The starting design is a 120-residue nanobody that sits with all three CDRs against a patch of helix and loop on TsaE, a bacterial tRNA threonylcarbamoyladenosine biosynthesis protein. All structures and outcomes here are computed predictions, not experimental measurements.

Target sequence: MKGVHTTRSEEETFGLARRLASGFAGDEVVLLTGELGAGKTVFAKGVAAGAGVADTSRVSSPSFTLVNIYEGRHRVFHVDLYRLDRAQDILDLGWEDMIGRGIVLVEWAEKLPFAVEGLAVRIEPAGDDARRITIG

Starting nanobody: QVQLQESGGGLVQPGGSLRLSCTASESISSLMVIGWYRQISGKERELVARILTGNGWTDYSDSVKGRFTITRDNTKNTVYLQMNSLKRGDTAVYYCNAKRIRRGTYTEIWGQGTQVTVSS

Predicted complex (target, then binder):
Amino acid sequence: MKGVHTTRSEEETFGLARRLASGFAGDEVVLLTGELGAGKTVFAKGVAAGAGVADTSRVSSPSFTLVNIYEGRHRVFHVDLYRLDRAQDILDLGWEDMIGRGIVLVEWAEKLPFAVEGLAVRIEPAGDDARRITIG
Amino acid sequence: QVQLQESGGGLVQPGGSLRLSCTASESISSLMVIGWYRQISGKERELVARILTGNGWTDYSDSVKGRFTITRDNTKNTVYLQMNSLKRGDTAVYYCNAKRIRRGTYTEIWGQGTQVTVSS
């Protein structure tokens, strides 16, 4: 799945993410970057579906809770850094309780103030409903 | 596995200074955070100072603010703890500590420790 993909709808973005995550071992770190409204949450829903989460309609960006947990074939820790202003708050999110214990999906990963090795996914608008999605 | 090697501990009089060094076996820019903890005899380990590797943000315990300074040299994979105005209460074993997220693994690494003794 590494490479540049073009999607033309939310359905295609969801489907790409679902296919990507269907091959996961269950301990991957996914680092989502892209502007507000680029489709990160749609991609996150697809990852959750590919990980075996049955009802992805409840997948939403965890703005207040900072981390949402979904149970499927694999556990998914859904992290959203959008509202975190201080580096110490990002450091103190409990990474030791998530990394290696499920798929860790990080929205707004460009805000990380330290190195985290994982699968990079960049989502960019490409006109109308189209998106250019760079994996790896 | 990342290894940490401390140096610079010793005996010093109150009001004196020491500089501790911690050299990592890999690039410190690949770590989340690196810094120093200490264990005062009879107490649990406590944070002294730490630095985030991405943006250089530093954090100090209240007991050392204004007296201790953590710095880094990425080219030498080394962090330093400059300890000024040392007090008898700073007597402890000082440990380098680092944390890393790589390939789905969270790792915490400790050095072996270096003794700092502040005695008149």
């Amino acid at each position: 799945m590494k490479g540049v993909h073009t999607t033309r709808s939310e359905e295609e973005t969801f489907g790409l993410a679902r296919r990507l995550a269907s091959g996961f071992a269950g301990d991957e770190v996914v680092l989502l970057t892209g502007e507000l409204g680029a489709g990160k949450t749609v991609f996150a829903k697809g990852v959750a579906a590919g990980a075996g989460v049955a009802d992805t309609s409840r997948v939403s960006s965890p703005s207040f809770t900072l981390v949402n947990i979904y149970e499927g074939r694999h556990r998914v820790f859904h992290v959203d850094l959008y509202r975190l202003d201080r580096a110490q708050d990002i450091l103190d999110l409990g990474w030791e309780d998530m990394i290696g214990r499920g798929i860790v999906l990080v929205e707004w990963a460009e805000k990380l103030p330290f190195a985290v090795e994982g699968l990079a996914v960049r989502i960019e608008p490409a006109g109308d409903d189209a998106r250019r999605i760079t994996i790896g | 596995q990342v290894q940490l090697q401390e140096s610079g501990g010793g005996l010093v009089q109150p009001g004196g200074s020491l500089r501790l060094s911690c050299t990592a076996s890999e690039s410190i820019s690949s770590l989340m955070v690196i810094g120093w903890y200490r264990q005062i005899s009879g107490k649990e380990r406590e944070l002294v100072a730490r630095i985030l590797t991405g943006n250089g943000w530093t954090d100090y315990s209240d007991s050392v603010k204004g007296r201790f300074t953590i710095t880094r040299d990425n080219t030498k994979n080394t962090v330093y703890l400059q300890m000024n105005s040392l007090k008898r209460g700073d007597t402890a074993v000082y440990y380098c500590n680092a944390k890393r997220i790589r390939r789905g693994t969270y790792t915490e690494i400790w050095g072996q420790g270096t003794q700092v003794t502040v005695s008149s």

Numbering runs sequentially along each chain, without an antibody scheme. In the binder's CDR1, Met32 lies against target Trp95 and Phe114, and Val33 against Leu91. In CDR2, Leu52 nestles among target Ala87, Leu91, Pro113 and Phe114, Trp57 covers Ala87 and Gln88, and Gly54 and Asn55 make main-chain hydrogen bonds with Pro113. CDR3 sets Ile101 and Tyr106 against target Trp95 and Ile99, while its backbone bonds to target Gly100 and Glu117. Each candidate is built on and compared with the parent sequence, the best design so far.

The first candidate combines p.Met32Val, p.Arg102His and p.Gly104Phe, for a large predicted loss. The shorter Val32 keeps target Phe114 but no longer reaches Trp95, and His102 gives up arginine's salt bridge to target Glu117. Phe104 lies against target Asp27, Glu28 and Val29 without the backbone bond to Gly100, and binder Ile101 loses its own to Glu117. Any of these could contribute.

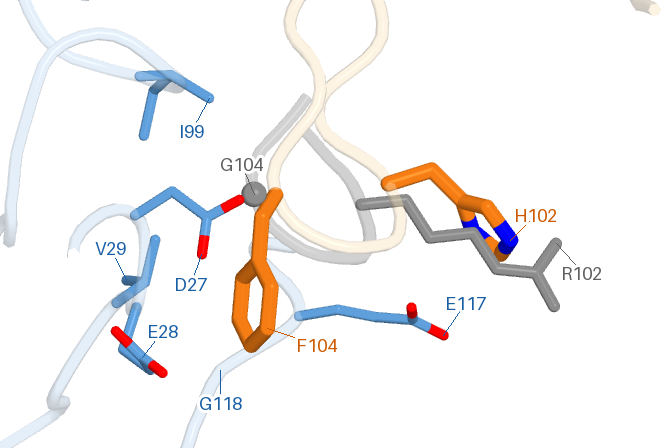
Binder p.Gly104Phe and p.Arg102His near target Asp27, Glu28 and Glu117, with old side chains gray, new ones orange and target residues blue. Here and below, any dashes link polar atoms that lie close in one sampled model; the text goes by what most predictions agree on, which may be fewer bonds.

With p.Leu52Asp and p.Tyr106Phe, predicted affinity decreases sharply. The nanobody cannot be placed reliably, so there are no new contacts to read. I suspect that a carboxylate in leucine's hydrophobic niche costs more than removing the Tyr106 hydroxyl.

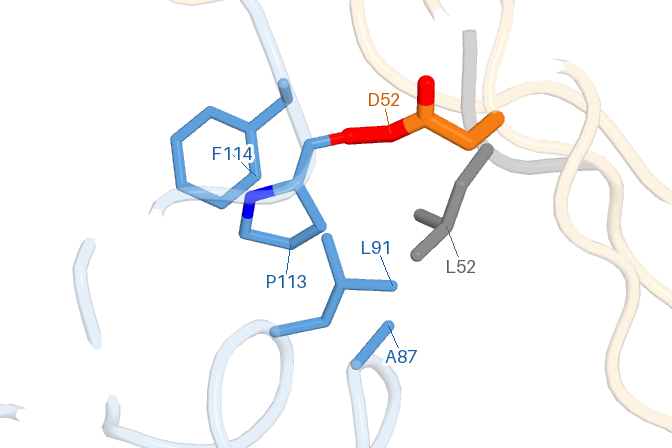
Binder p.Leu52Asp among target Ala87, Leu91, Pro113 and Phe114.

The CDR3 substitution p.Gly104Ser leaves predicted affinity about the same. Serine keeps the backbone bond to target Gly100 and adds contact with Asp27, while binder Arg103 trades its backbone hydrogen bond to Glu117 for a salt bridge. A small side chain seems to fit, but the parent sequence is unchanged.

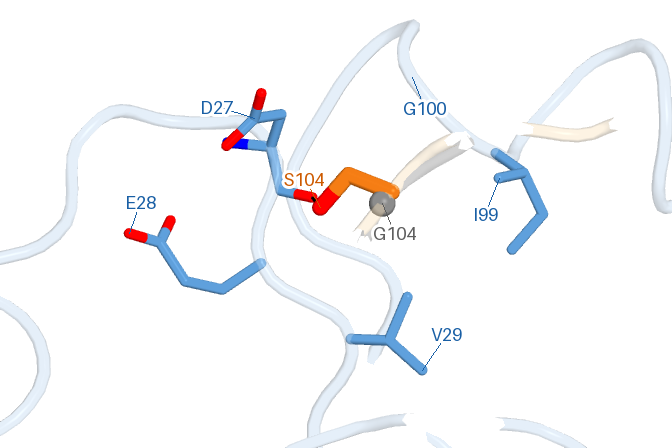
Binder p.Gly104Ser beside target Asp27, Ile99 and Gly100.

The candidate carrying p.Leu31Phe and p.Leu52Asn is expected to be a much weaker binder. Leu31 in CDR1 only grazes the target, and Phe31 makes no lasting contact. Asn52 replaces leucine's packing with a hydrogen bond to the target Pro113 backbone. Binder Arg50 gains a salt bridge to target Asp92, but binder Gly54, Asn55 and Ile101 lose their main-chain bonds. The new polar contacts apparently cannot compensate.

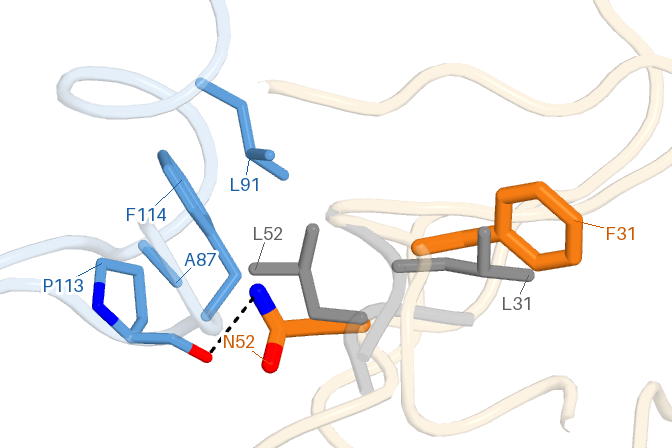
Binder p.Leu52Asn and p.Leu31Phe with target Leu91, Pro113 and Phe114.

In CDR2, p.Trp57Asp brings no appreciable predicted change. Aspartate still touches target Ala87 but leaves Gln88, which binder Arg50 and Asp59 take up, with Arg50 also pairing with target Asp92. The indole looks dispensable, perhaps because its neighbours fill in. The parent sequence stays as it is.

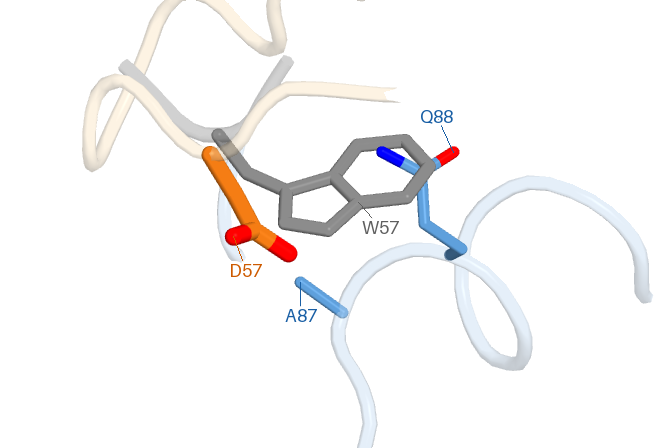
Binder p.Trp57Asp next to target Ala87 and Gln88.

Combining p.Leu52Phe, p.Asn55Arg and p.Tyr106Gln gives a large predicted loss, with no trustworthy model of the complex. Two CDR2 side chains grow beside target Pro113, while CDR3 loses the ring that covers target Trp95, Glu96 and Ile99. Their effects cannot be separated.

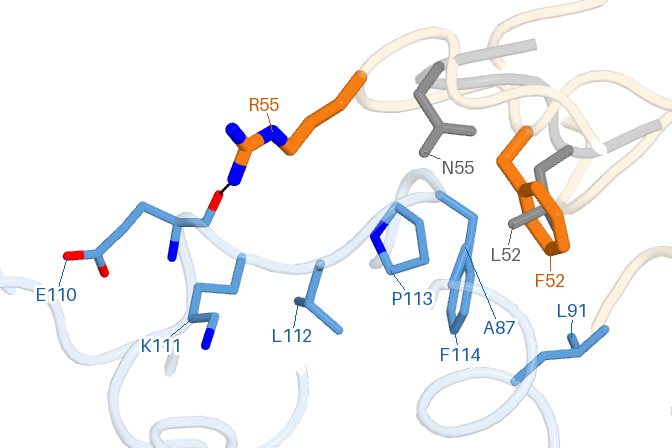
Binder p.Leu52Phe and p.Asn55Arg near target Leu91 and the stretch from Glu110 to Phe114.

After p.Gly54Tyr and p.Thr105Ile, predicted affinity decreases steeply, and the binding geometry is uncertain. In the parent sequence, Thr105 only brushes target Ile99, whereas Gly54 bonds backbone to backbone with Pro113. Such a close approach may leave no room for tyrosine.

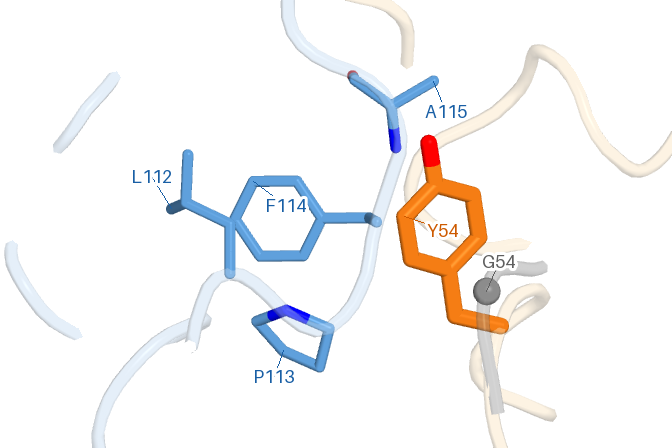
Binder p.Gly54Tyr beside target Leu112, Pro113, Phe114 and Ala115.

In CDR3, p.Arg102Lys is predicted to be roughly neutral and is not kept. Lysine still rests against target Glu117 but forms no salt bridge, suggesting that this ion pair contributes little.

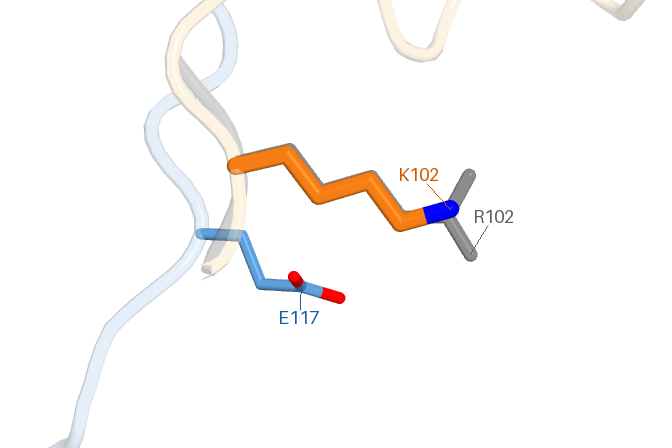
Binder p.Arg102Lys next to target Glu117.

The candidate with p.Trp57Lys and p.Arg103Glu is expected to be a weaker binder. Lys57 only skims target Ala87 and leaves Gln88. Glu103 keeps the backbone hydrogen bond to target Glu117 but brings a negative charge close to it. Repulsion is a plausible cause, though the lysine may share the blame.

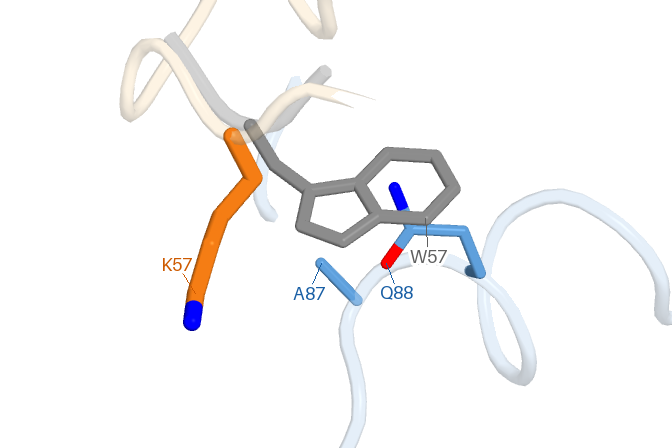
Binder p.Trp57Lys beside target Ala87 and Gln88.

On its own, p.Arg100Gln in CDR3 yields a predicted gain and enters the parent sequence. Neither side chain touches the target consistently, and the only interface change is that binder Arg102 loses its salt bridge to Glu117. The gain belongs to this substitution, but the contacts do not explain it.

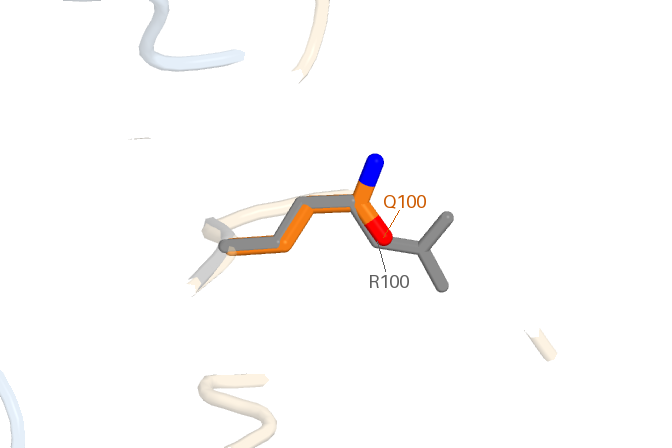
Binder p.Arg100Gln, with no target residue close enough to be drawn.

Introducing p.Met32Tyr, p.Leu52Tyr and p.Trp57Tyr together produces a large predicted loss and no dependable placement. Two of the tyrosines replace smaller side chains that both lie against target Phe114, so crowding there is possible.

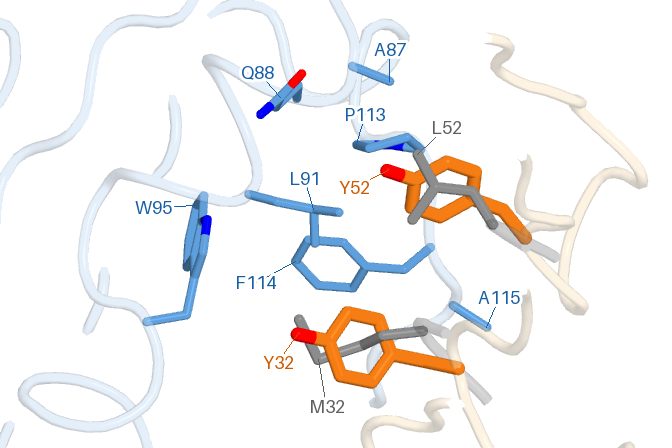
Binder p.Leu52Tyr and p.Met32Tyr near target Leu91, Trp95, Pro113 and Phe114.

With p.Leu52Tyr, p.Lys99Arg and p.Tyr106Phe, predicted affinity increases, and all three are carried forward. Tyr52 keeps leucine's partners and also reaches target Gln88, hydrogen bonding to its backbone. Arg99 just grazes target Leu91, where lysine had no lasting contact, and Phe106 preserves tyrosine's packing. Binder Arg50 settles against Leu91, while Asn55 loses its bond to target Pro113 and Trp57 leaves Gln88. Tyr52 is the likeliest contributor, though it is not isolated, and it evidently does not account for the previous loss by itself.

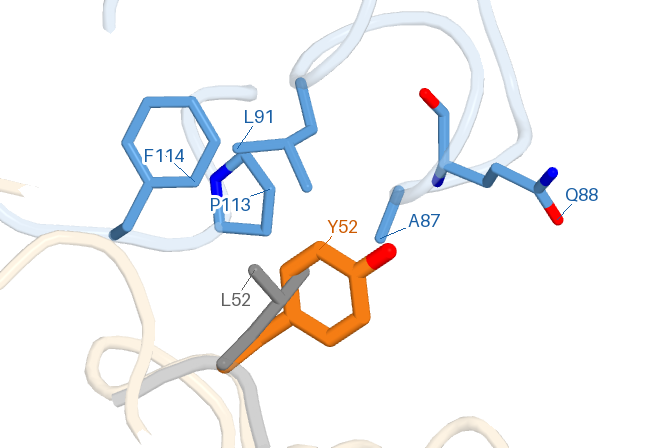
Binder p.Leu52Tyr among target Ala87, Gln88, Leu91, Pro113 and Phe114.

Pairing p.Trp57Asp with p.Gly104Ser gives a predicted gain, and both join the parent sequence. Trp57 hardly touches the target by now, and aspartate likewise only brushes Ala87. Ser104 retains the bond to target Gly100, rests against Asp27 and hydrogen bonds to its backbone, and binder Asn55 recovers its bond to Pro113. Each substitution alone is neutral in the starting design, so the benefit presumably depends on their combination or on the intervening changes.

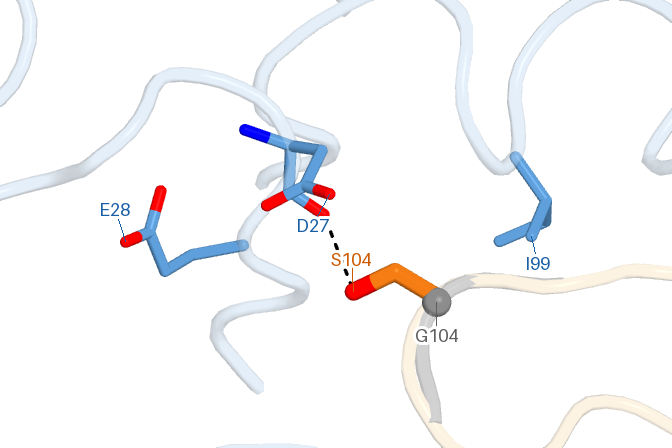
Binder p.Gly104Ser near target Asp27, Glu28 and Ile99.

A candidate bearing p.Tyr52Leu, p.Gly56Asp and p.Asp57Trp is expected to be a weaker binder. Leu52 holds only target Leu91 and Pro113, giving up Ala87, Phe114 and the bond to Gln88, and binder Asn55 comes away from Pro113. Trp57 covers Ala87 and Gln88 again, while position 56 has no lasting contact either way. This fits a role for Tyr52, although the other substitutions may matter too.

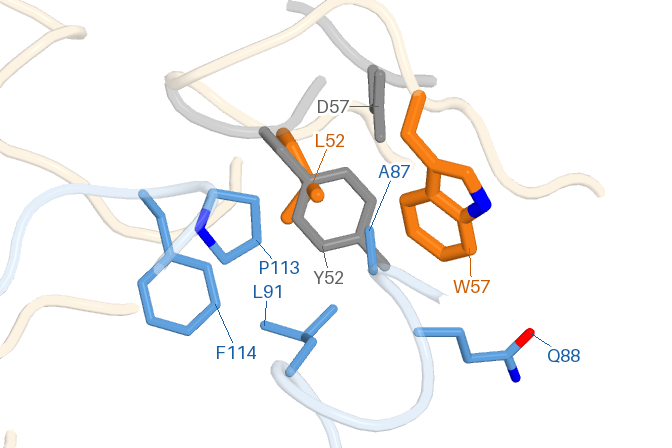
Binder p.Tyr52Leu and p.Asp57Trp with target Ala87, Gln88, Leu91 and Pro113.

With p.Asn55Tyr and p.Ile101Met, predicted affinity decreases greatly. Tyr55 bonds to the backbone of target Glu110 in place of asparagine's contacts with Pro113. Met101 keeps isoleucine's packing against target Trp95, Ile99 and Val116 but loses the main-chain bond to Glu117. Binder Met32, Arg50 and Tyr52 also shed contacts, which suggests that the whole nanobody shifts.

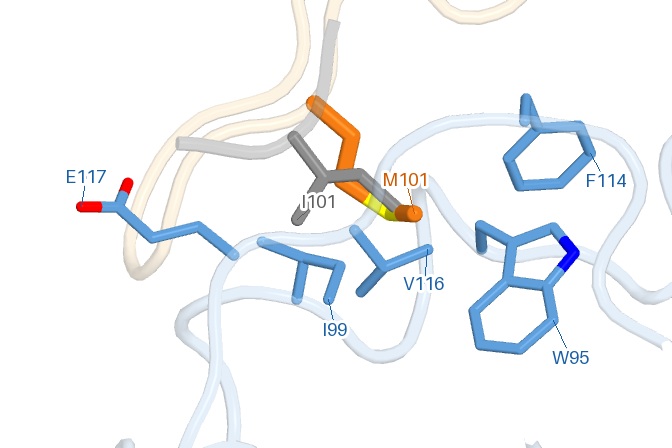
Binder p.Ile101Met among target Trp95, Ile99, Val116 and Glu117.

The best design overall carries p.Leu52Tyr, p.Trp57Asp, p.Lys99Arg, p.Arg100Gln, p.Gly104Ser and p.Tyr106Phe. It is expected to be a much stronger binder than the starting design, and its interface is modelled with confidence.

Final nanobody: QVQLQESGGGLVQPGGSLRLSCTASESISSLMVIGWYRQISGKERELVARIYTGNGDTDYSDSVKGRFTITRDNTKNTVYLQMNSLKRGDTAVYYCNARQIRRSTFTEIWGQGTQVTVSS

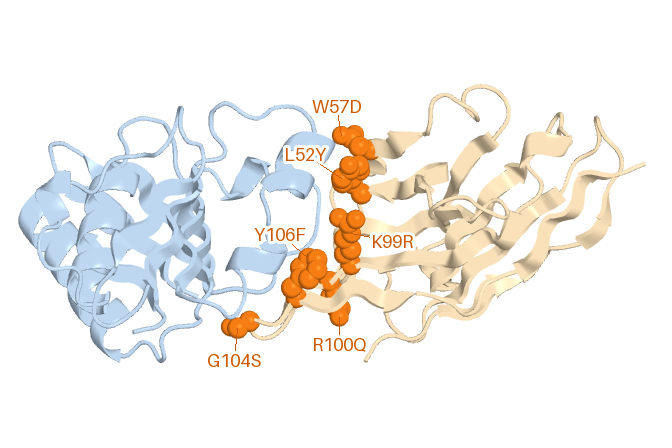
The whole final complex, with the target pale blue, the binder pale orange and the side chains that differ from the start as orange spheres.

The predictions favor a binder that covers target Leu91, Trp95, Ile99 and Phe114 with hydrophobic side chains: Met32, Val33, Ile101, an aromatic ring at 106, and a tyrosine at 52 that can also bond to the Gln88 backbone. Around these, they favor keeping the main-chain bonds from binder Gly54 and Asn55 to Pro113, from Ile101 and Arg103 to Glu117, and from a small residue at 104 to Gly100. Glutamine is preferred to arginine at binder position 100, for no evident reason, while neither the indole at 57 nor the salt bridge from 102 appears necessary. They argue against aspartate or asparagine at 52, bulky residues at 54, 55 or 104, and a negative charge beside target Glu117, although each of these warnings comes from candidates with several substitutions.